Interviewer: What chemical problem does this site pose?

Designer: The target is a bacterial thioesterase domain-containing protein, and the site mixes greasy side chains with charged ones across helices, strands and loops. A binder has to cover the former without stranding the latter away from water. Every structure and binding outcome here is computed rather than measured.

Interviewer: The target sequence is: MRKFELKRSDFSYSYKVATRWKDMDSYGHVNNATYLTYFEDARITMIKKWKLKEKSLIVASIKVDYLAQIKHPSSLEVCAKVSRVGGSSFDVLSYIFEEGGDKPVAVSTIVVVCFDYERQRPVRVFPQILEEVKE

The starting nanobody, numbered sequentially along its chain, is: QVQLVESGGRLVQTGGSLRLSCAASGDTISNYVMGWFRQAPGKEREFVAAIGDRGRKTYYADSVAGRFTISRDNAKNTVALQMNSLKPEDTAIYYCAALRRSSSGELDVYWGQGTQVTVSS

The predicted pose of the binder on its target:
Amino acid sequence: MRKFELKRSDFSYSYKVATRWKDMDSYGHVNNATYLTYFEDARITMIKKWKLKEKSLIVASIKVDYLAQIKHPSSLEVCAKVSRVGGSSFDVLSYIFEEGGDKPVAVSTIVVVCFDYERQRPVRVFPQILEEVKE
Amino acid sequence: QVQLVESGGRLVQTGGSLRLSCAASGDTISNYVMGWFRQAPGKEREFVAAIGDRGRKTYYADSVAGRFTISRDNAKNTVALQMNSLKPEDTAIYYCAALRRSSSGELDVYWGQGTQVTVSS
Repeated sequence: MRKFELKRSDFSYSYKVATRWKDMDSYGHVNNATYLTYFEDARITMIKKWKLKEKSLIVASIKVDYLAQIKHPSSLEVCAKVSRVGGSSFDVLSYIFEEGGDKPVAVSTIVVVCFDYERQRPVRVFPQILEEVKE
Repeated sequence: QVQLVESGGRLVQTGGSLRLSCAASGDTISNYVMGWFRQAPGKEREFVAAIGDRGRKTYYADSVAGRFTISRDNAKNTVALQMNSLKPEDTAIYYCAALRRSSSGELDVYWGQGTQVTVSS
């Protein structure tokens, strides 16, 4: 089965992060929970370009596939794009690459809901998300 | 200001095909991402399809992927939605949308008035 074959050029955004000693767990590898912070930093930076009003998005689910272990020190590239747009939600697909590597060390799909915090309910996908198809 | 007018909506049978058109005036669409949204009775307006300003990147909602094709003609200032294998759940008012970031950095979104598509069983 061939999975996770996208390349850096297939993503609309890339975020560089260097690992830290504190990212490692007692087994000497980056803690699985820490990967979520790498994905989050890239996603937030990408979304900030949309200039949505405060409190307009909520994360509904996160799936992470851990494909290779990371040891400190490492330089990582976290690539992100919108991979699906639904009626009130969209997906952000992210790959993490080690610098110089061609295969992802981890992949994430995050479901994000366009949300009205005052009424506490989903709303239609904001048209600002369509900026991600600009060429 | 760009203005958008949809056309082509009508009654069709399940399994049929329909082509919607969106004519733009007041500005050229060459700098806009263009899209189609739809709203069924009693439901929220939902995304259908989008096409980048050069026509090379497209996105489709899962419910229409493989059945609908968005295209644009920047010279004629039009956008189209080819809808094949239509189902009753495709019944909705279909809206054309144009998206551009202004020189001030604000995100401008323009909507058409909509065209009704009805798919009978």

What happens in the first trial, with the binder's Asp53 to Arg, Lys57 to Asn and Leu99 to Phe?

Designer: The variant is predicted to bind more weakly, so the start remains the reference, our best design so far. Neither settles into a reliable pose, which leaves no contacts to explain the difference.

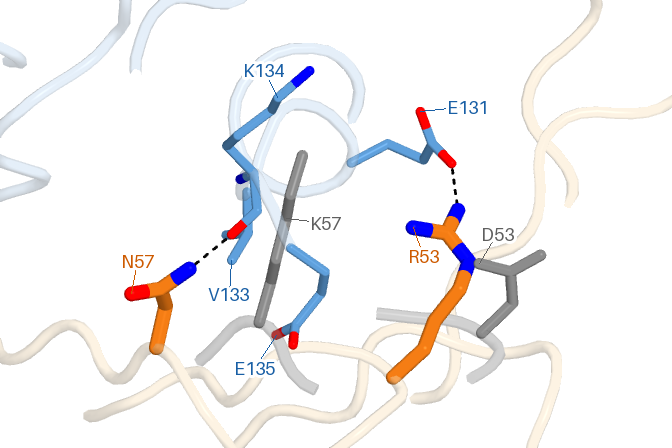
Lys57 to Asn and Asp53 to Arg near the target's Glu131, Val133, Lys134 and Glu135, with old side chains gray, new ones orange and target residues blue. The close-ups each come from a single predicted structure, whose polar contacts are dashed; the text counts only contacts that most of the models share.

Interviewer: What about Tyr59 to Trp, in CDR2?

Designer: That is predicted to bind far more tightly and becomes the reference. A credible pose appears, with Trp59 lying against the target's Val82, Ser83, Arg84 and Val85. The larger ring probably covers this partly greasy stretch better than tyrosine can.

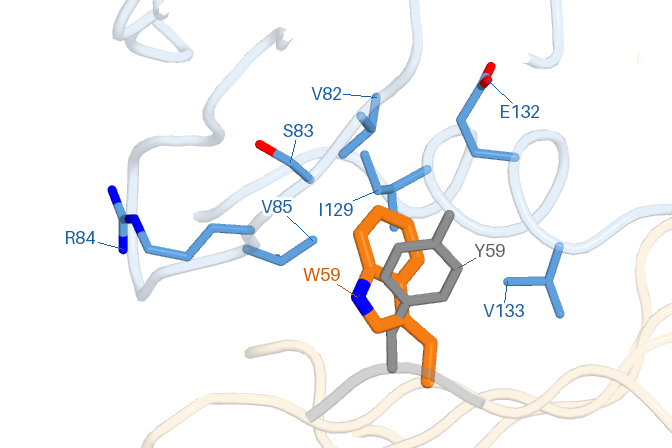
Tyr59 to Trp, with the target's Val82 to Val85, Ile129, Glu132 and Val133.

Interviewer: And Gly55 to Asn, Arg56 to Asn and Arg101 to Gly together?

Designer: Predicted binding is much weaker, and no dependable pose remains. In the reference, the backbones of Gly55 and Arg56 hydrogen-bond to the target's Glu135, and Arg56 forms a salt bridge with it. Arg101, in CDR3, pairs with the target's Glu131 and bonds to its Lys49 backbone. Losing two charge pairs could be costly, but no substitution is isolated.

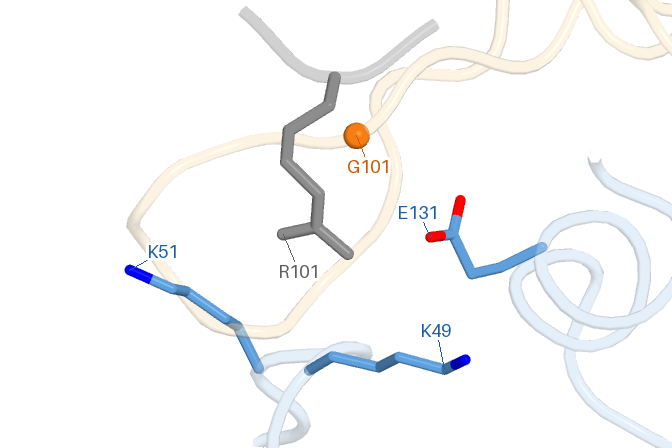
Arg101 to Gly, overlaid on the earlier pose, beside the target's Lys49, Lys51 and Glu131.

Interviewer: How does Arg54 to Ser fare?

Designer: It is expected to bind more weakly. Serine keeps the backbone hydrogen bond to the target's Glu135 and adds another, but loses arginine's packing against that residue. The long, positive side chain may suit this acidic neighbour better in this setting.

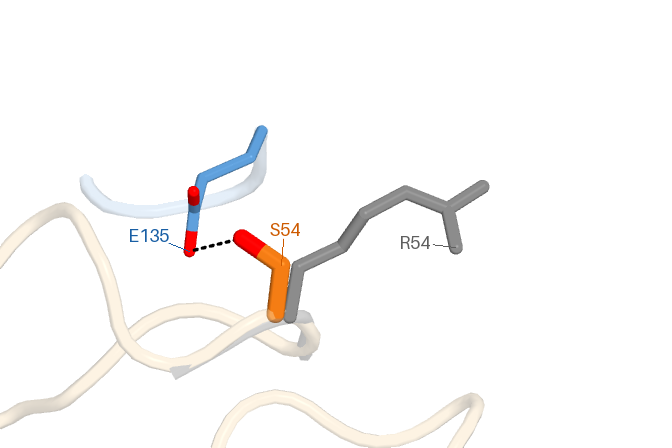
Arg54 to Ser beside the target's Glu135.

Interviewer: Suppose Arg54 to Ser comes with Asp53 to Glu and Leu107 to Arg?

Designer: This combination is predicted to bind more tightly, and all three carry forward. Ser54 again bonds to the target's Glu135. Glu53 keeps aspartate's bond to the Glu135 backbone but loses its salt bridge to the target's Lys134, which the binder's Leu99 and Arg101 now contact. Arg101 gives up Lys49 and Glu131, and Arg107 has no stable partner where leucine touched the target's Trp50, Gln128 and Glu131. With such losses, the contacts don't explain the gain.

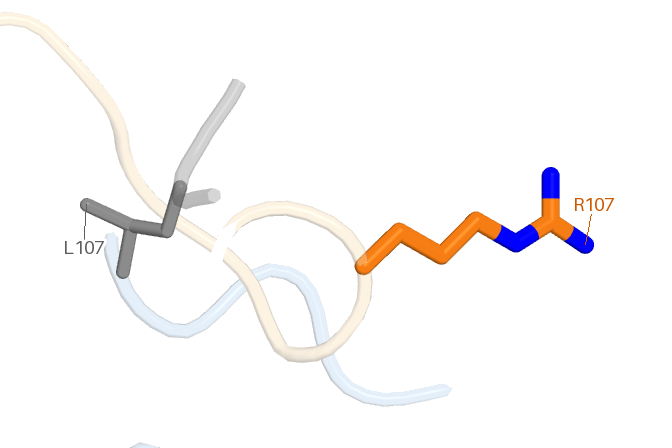
Leu107 to Arg, with the old binder overlaid on the new pose and no target residue close enough to draw.

Interviewer: What follows from Ala50 to Val, Lys57 to Arg and Arg107 back to Leu?

Designer: Much tighter binding is predicted, making this the reference. Val50 offers more hydrocarbon to the target's Val133, which alanine already touched. Arg57 lies against Val133 and Glu135 as lysine did, but hydrogen-bonds to the target's backbone at Lys134 instead of Glu132. Leu107 rests on the target's Pro127, Gln128 and Glu131. The pose also shifts, bringing the binder's framework Phe47 onto the target's Leu130. Better nonpolar packing is a plausible cause, though the credit belongs to the group.

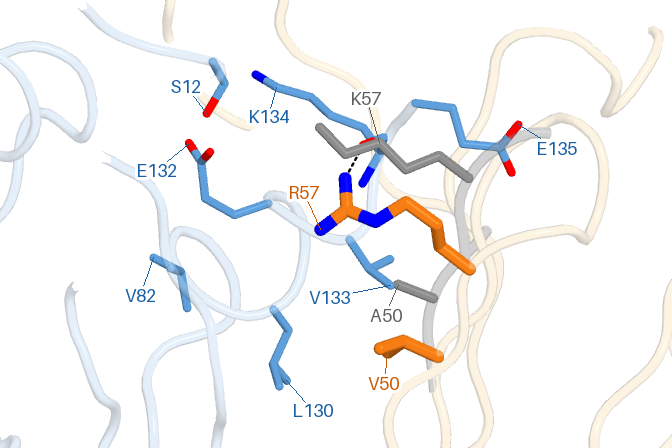
Lys57 to Arg and Ala50 to Val, with the target's Val82, Leu130 and Glu132 to Glu135.

Interviewer: Does Thr58 to His alter anything?

Designer: Predicted binding is essentially unchanged, so the reference keeps threonine. Either side chain only grazes the target's Val133, suggesting that this position contributes little.

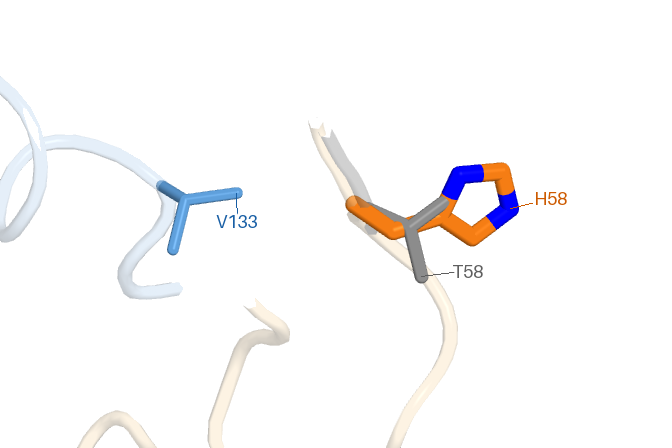
Thr58 to His near the target's Val133.

Interviewer: How about Val33 to Pro, Arg57 to Tyr and Ser104 to Tyr?

Designer: The variant is predicted to bind far more weakly, and its placement becomes uncertain. Val33, in CDR1, had nestled against the target's Glu131, Val133 and Lys134, while Arg57 bonded to the Lys134 backbone and Ser104's backbone to the target's Lys51. Proline might distort the loop, or the tyrosines might crowd the interface; this trial can't separate them.

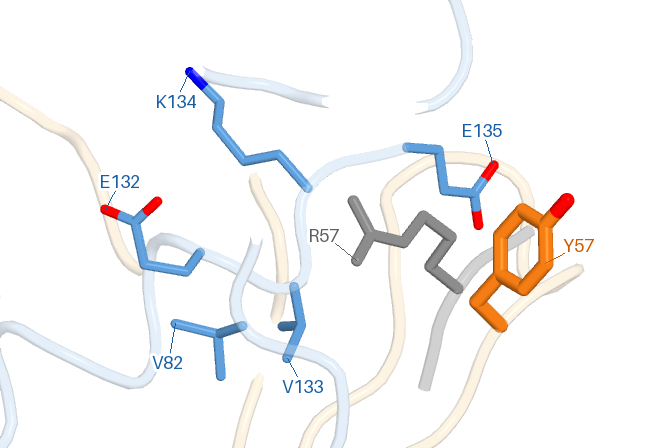
Arg57 to Tyr, with the target's Val82 and Glu132 to Glu135.

Interviewer: And Ile51 to Phe alone?

Designer: It too is expected to bind much more weakly, with no trustworthy pose. Ile51 only brushes the target's Val133, so lost contact explains little. The ring may instead disturb the nanobody's own packing beneath CDR2.

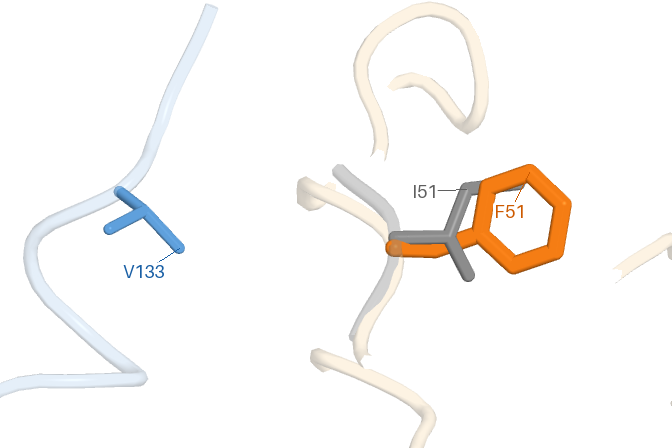
Ile51 to Phe near the target's Val133.

Interviewer: What does Arg57 to Met do?

Designer: The prediction is weaker binding. Methionine preserves the packing on the target's Val133 and Glu135 but cannot donate the hydrogen bond to the Lys134 backbone. The binder's Glu53 also loses its bond to the Glu135 backbone. I infer that arginine's polar tip matters as well as its greasy stem.

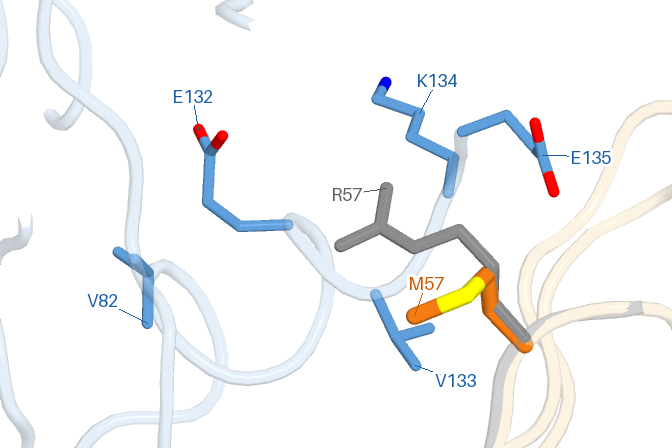
Arg57 to Met, with the target's Val82 and Glu132 to Glu135.

Interviewer: Take Ser54 to Gly, Gly55 to Tyr and Arg57 to Val. What then?

Designer: Those are predicted to bind far more weakly, without a convincing pose. All three original residues contact the target's Glu135. Glycine removes Ser54's hydroxyl, tyrosine may strain a turn that suits Gly55, and valine lacks arginine's reach. Any of these could contribute.

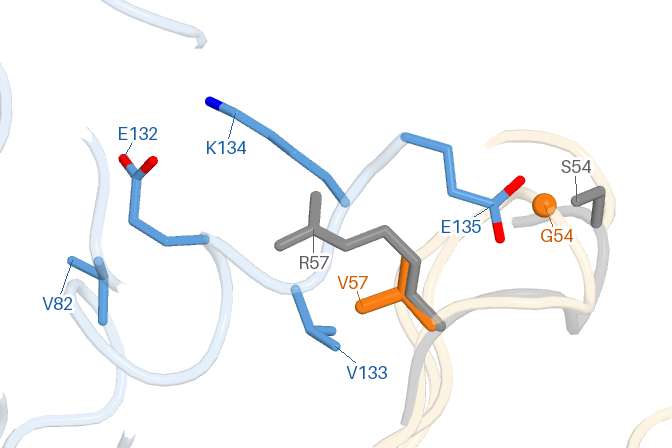
Arg57 to Val and Ser54 to Gly, overlaid on the earlier pose, with the target's Val82 and Glu132 to Glu135.

Interviewer: What about Gly52 to Leu, Arg57 to Tyr and Arg101 to Gln?

Designer: Binding is modelled as much weaker, and the pose is no longer reliable. In the reference, Arg101 bonds to the target's Lys49 and Gln128 backbones, leans on Trp50 and pairs with Glu131. Neutral glutamine cannot form that salt bridge, but Arg57 is gone too, and leucine adds bulk close to the target, so the blame is unresolved.

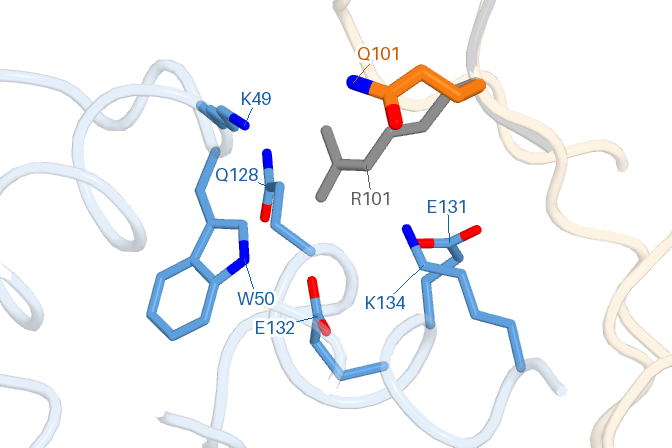
Arg101 to Gln, overlaid on the earlier pose, with the target's Lys49, Trp50, Gln128 and Glu131.

Interviewer: And Gly52 to Val by itself?

Designer: That alone is predicted to bind far more weakly, with no settled pose. Gly52 makes only glancing contact with the target's Val133, Lys134 and Glu135. Its value is probably the absence of a side chain, which lets CDR2 approach that segment closely.

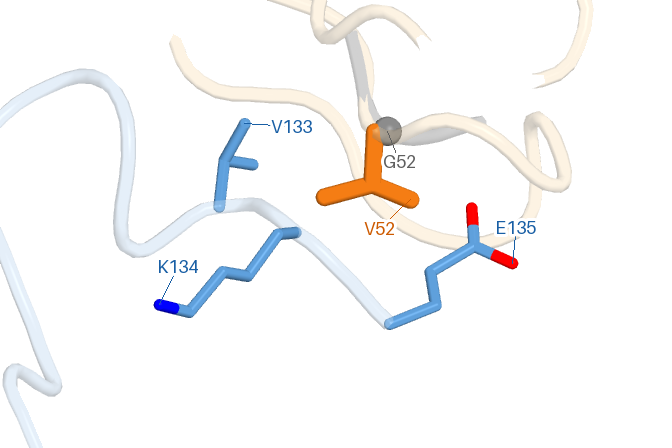
Gly52 to Val, overlaid on the earlier pose, beside the target's Val133, Lys134 and Glu135.

Interviewer: How do Gly52 to Phe, Ser104 to Asn and Leu107 to Trp fare?

Designer: Again the expectation is much weaker binding and an uncertain pose. Ser104's backbone bond to the target's Lys51 and Leu107's fit against its Pro127, Gln128 and Glu131 might suffer. However, crowding at position 52 could suffice, given the valine result, so this says little about the other two.

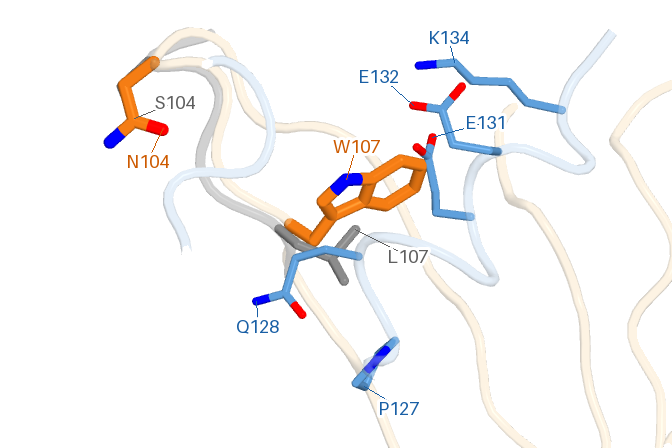
Leu107 to Trp and Ser104 to Asn, overlaid on the earlier pose, with the target's Pro127, Gln128, Glu131, Glu132 and Lys134.

Interviewer: What if Trp59 goes back to Tyr?

Designer: The reversal is predicted to bind far more weakly. Tyrosine still touches the target's Val82, Val85, Glu132 and Val133, and even gains a hydrogen bond to the Val82 backbone, but it loses tryptophan's contact with Leu130. The binder's Val33 and Glu53 lose contacts too. Broad nonpolar coverage seems worth more here than the added bond.

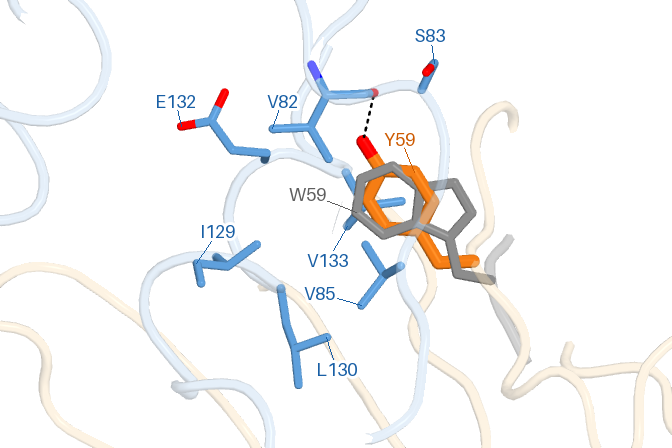
Trp59 to Tyr, with the target's Val82, Val85, Leu130, Glu132 and Val133.

Interviewer: Which design comes out best?

Designer: The reference from the sixth trial, predicted to bind far more tightly than the start. It carries Val50, Glu53, Ser54, Arg57 and Trp59: QVQLVESGGRLVQTGGSLRLSCAASGDTISNYVMGWFRQAPGKEREFVAVIGESGRRTWYADSVAGRFTISRDNAKNTVALQMNSLKPEDTAIYYCAALRRSSSGELDVYWGQGTQVTVSS

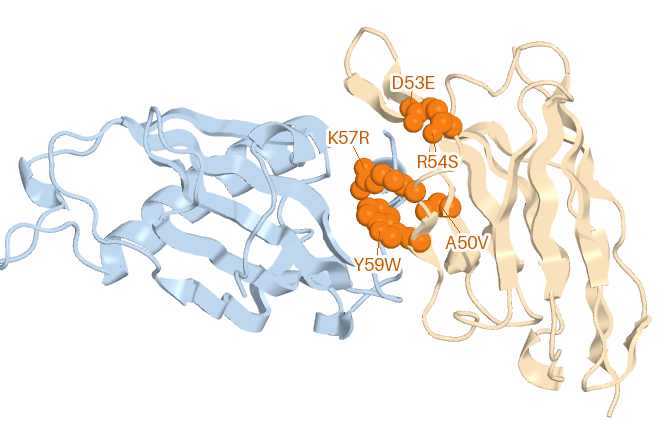
The whole final complex, with the target pale blue, the binder pale orange and side chains that differ from the start as orange spheres.

Interviewer: So what does this target want from a binder?

Designer: The predictions favor nonpolar cover for its Val82, Val85, Leu130 and Val133, above all from tryptophan at binder position 59, with Val33, Phe37, Phe47 and Val50 alongside. They favor CDR2 hydrogen bonds from positions 53 to 56 to the target's Glu135, and a long hydrogen-bond donor, arginine, at 57.

Around these, the modelled binder pairs Arg56 with the target's Glu135, Arg101 with Glu131 and Glu46 with Arg124, and sets Leu99 and Leu107 against Pro127, though no trial isolates those roles. The predictions argue against adding a side chain at Gly52, putting phenylalanine at 51, shrinking the ring at 59 or removing the polar tip at 57.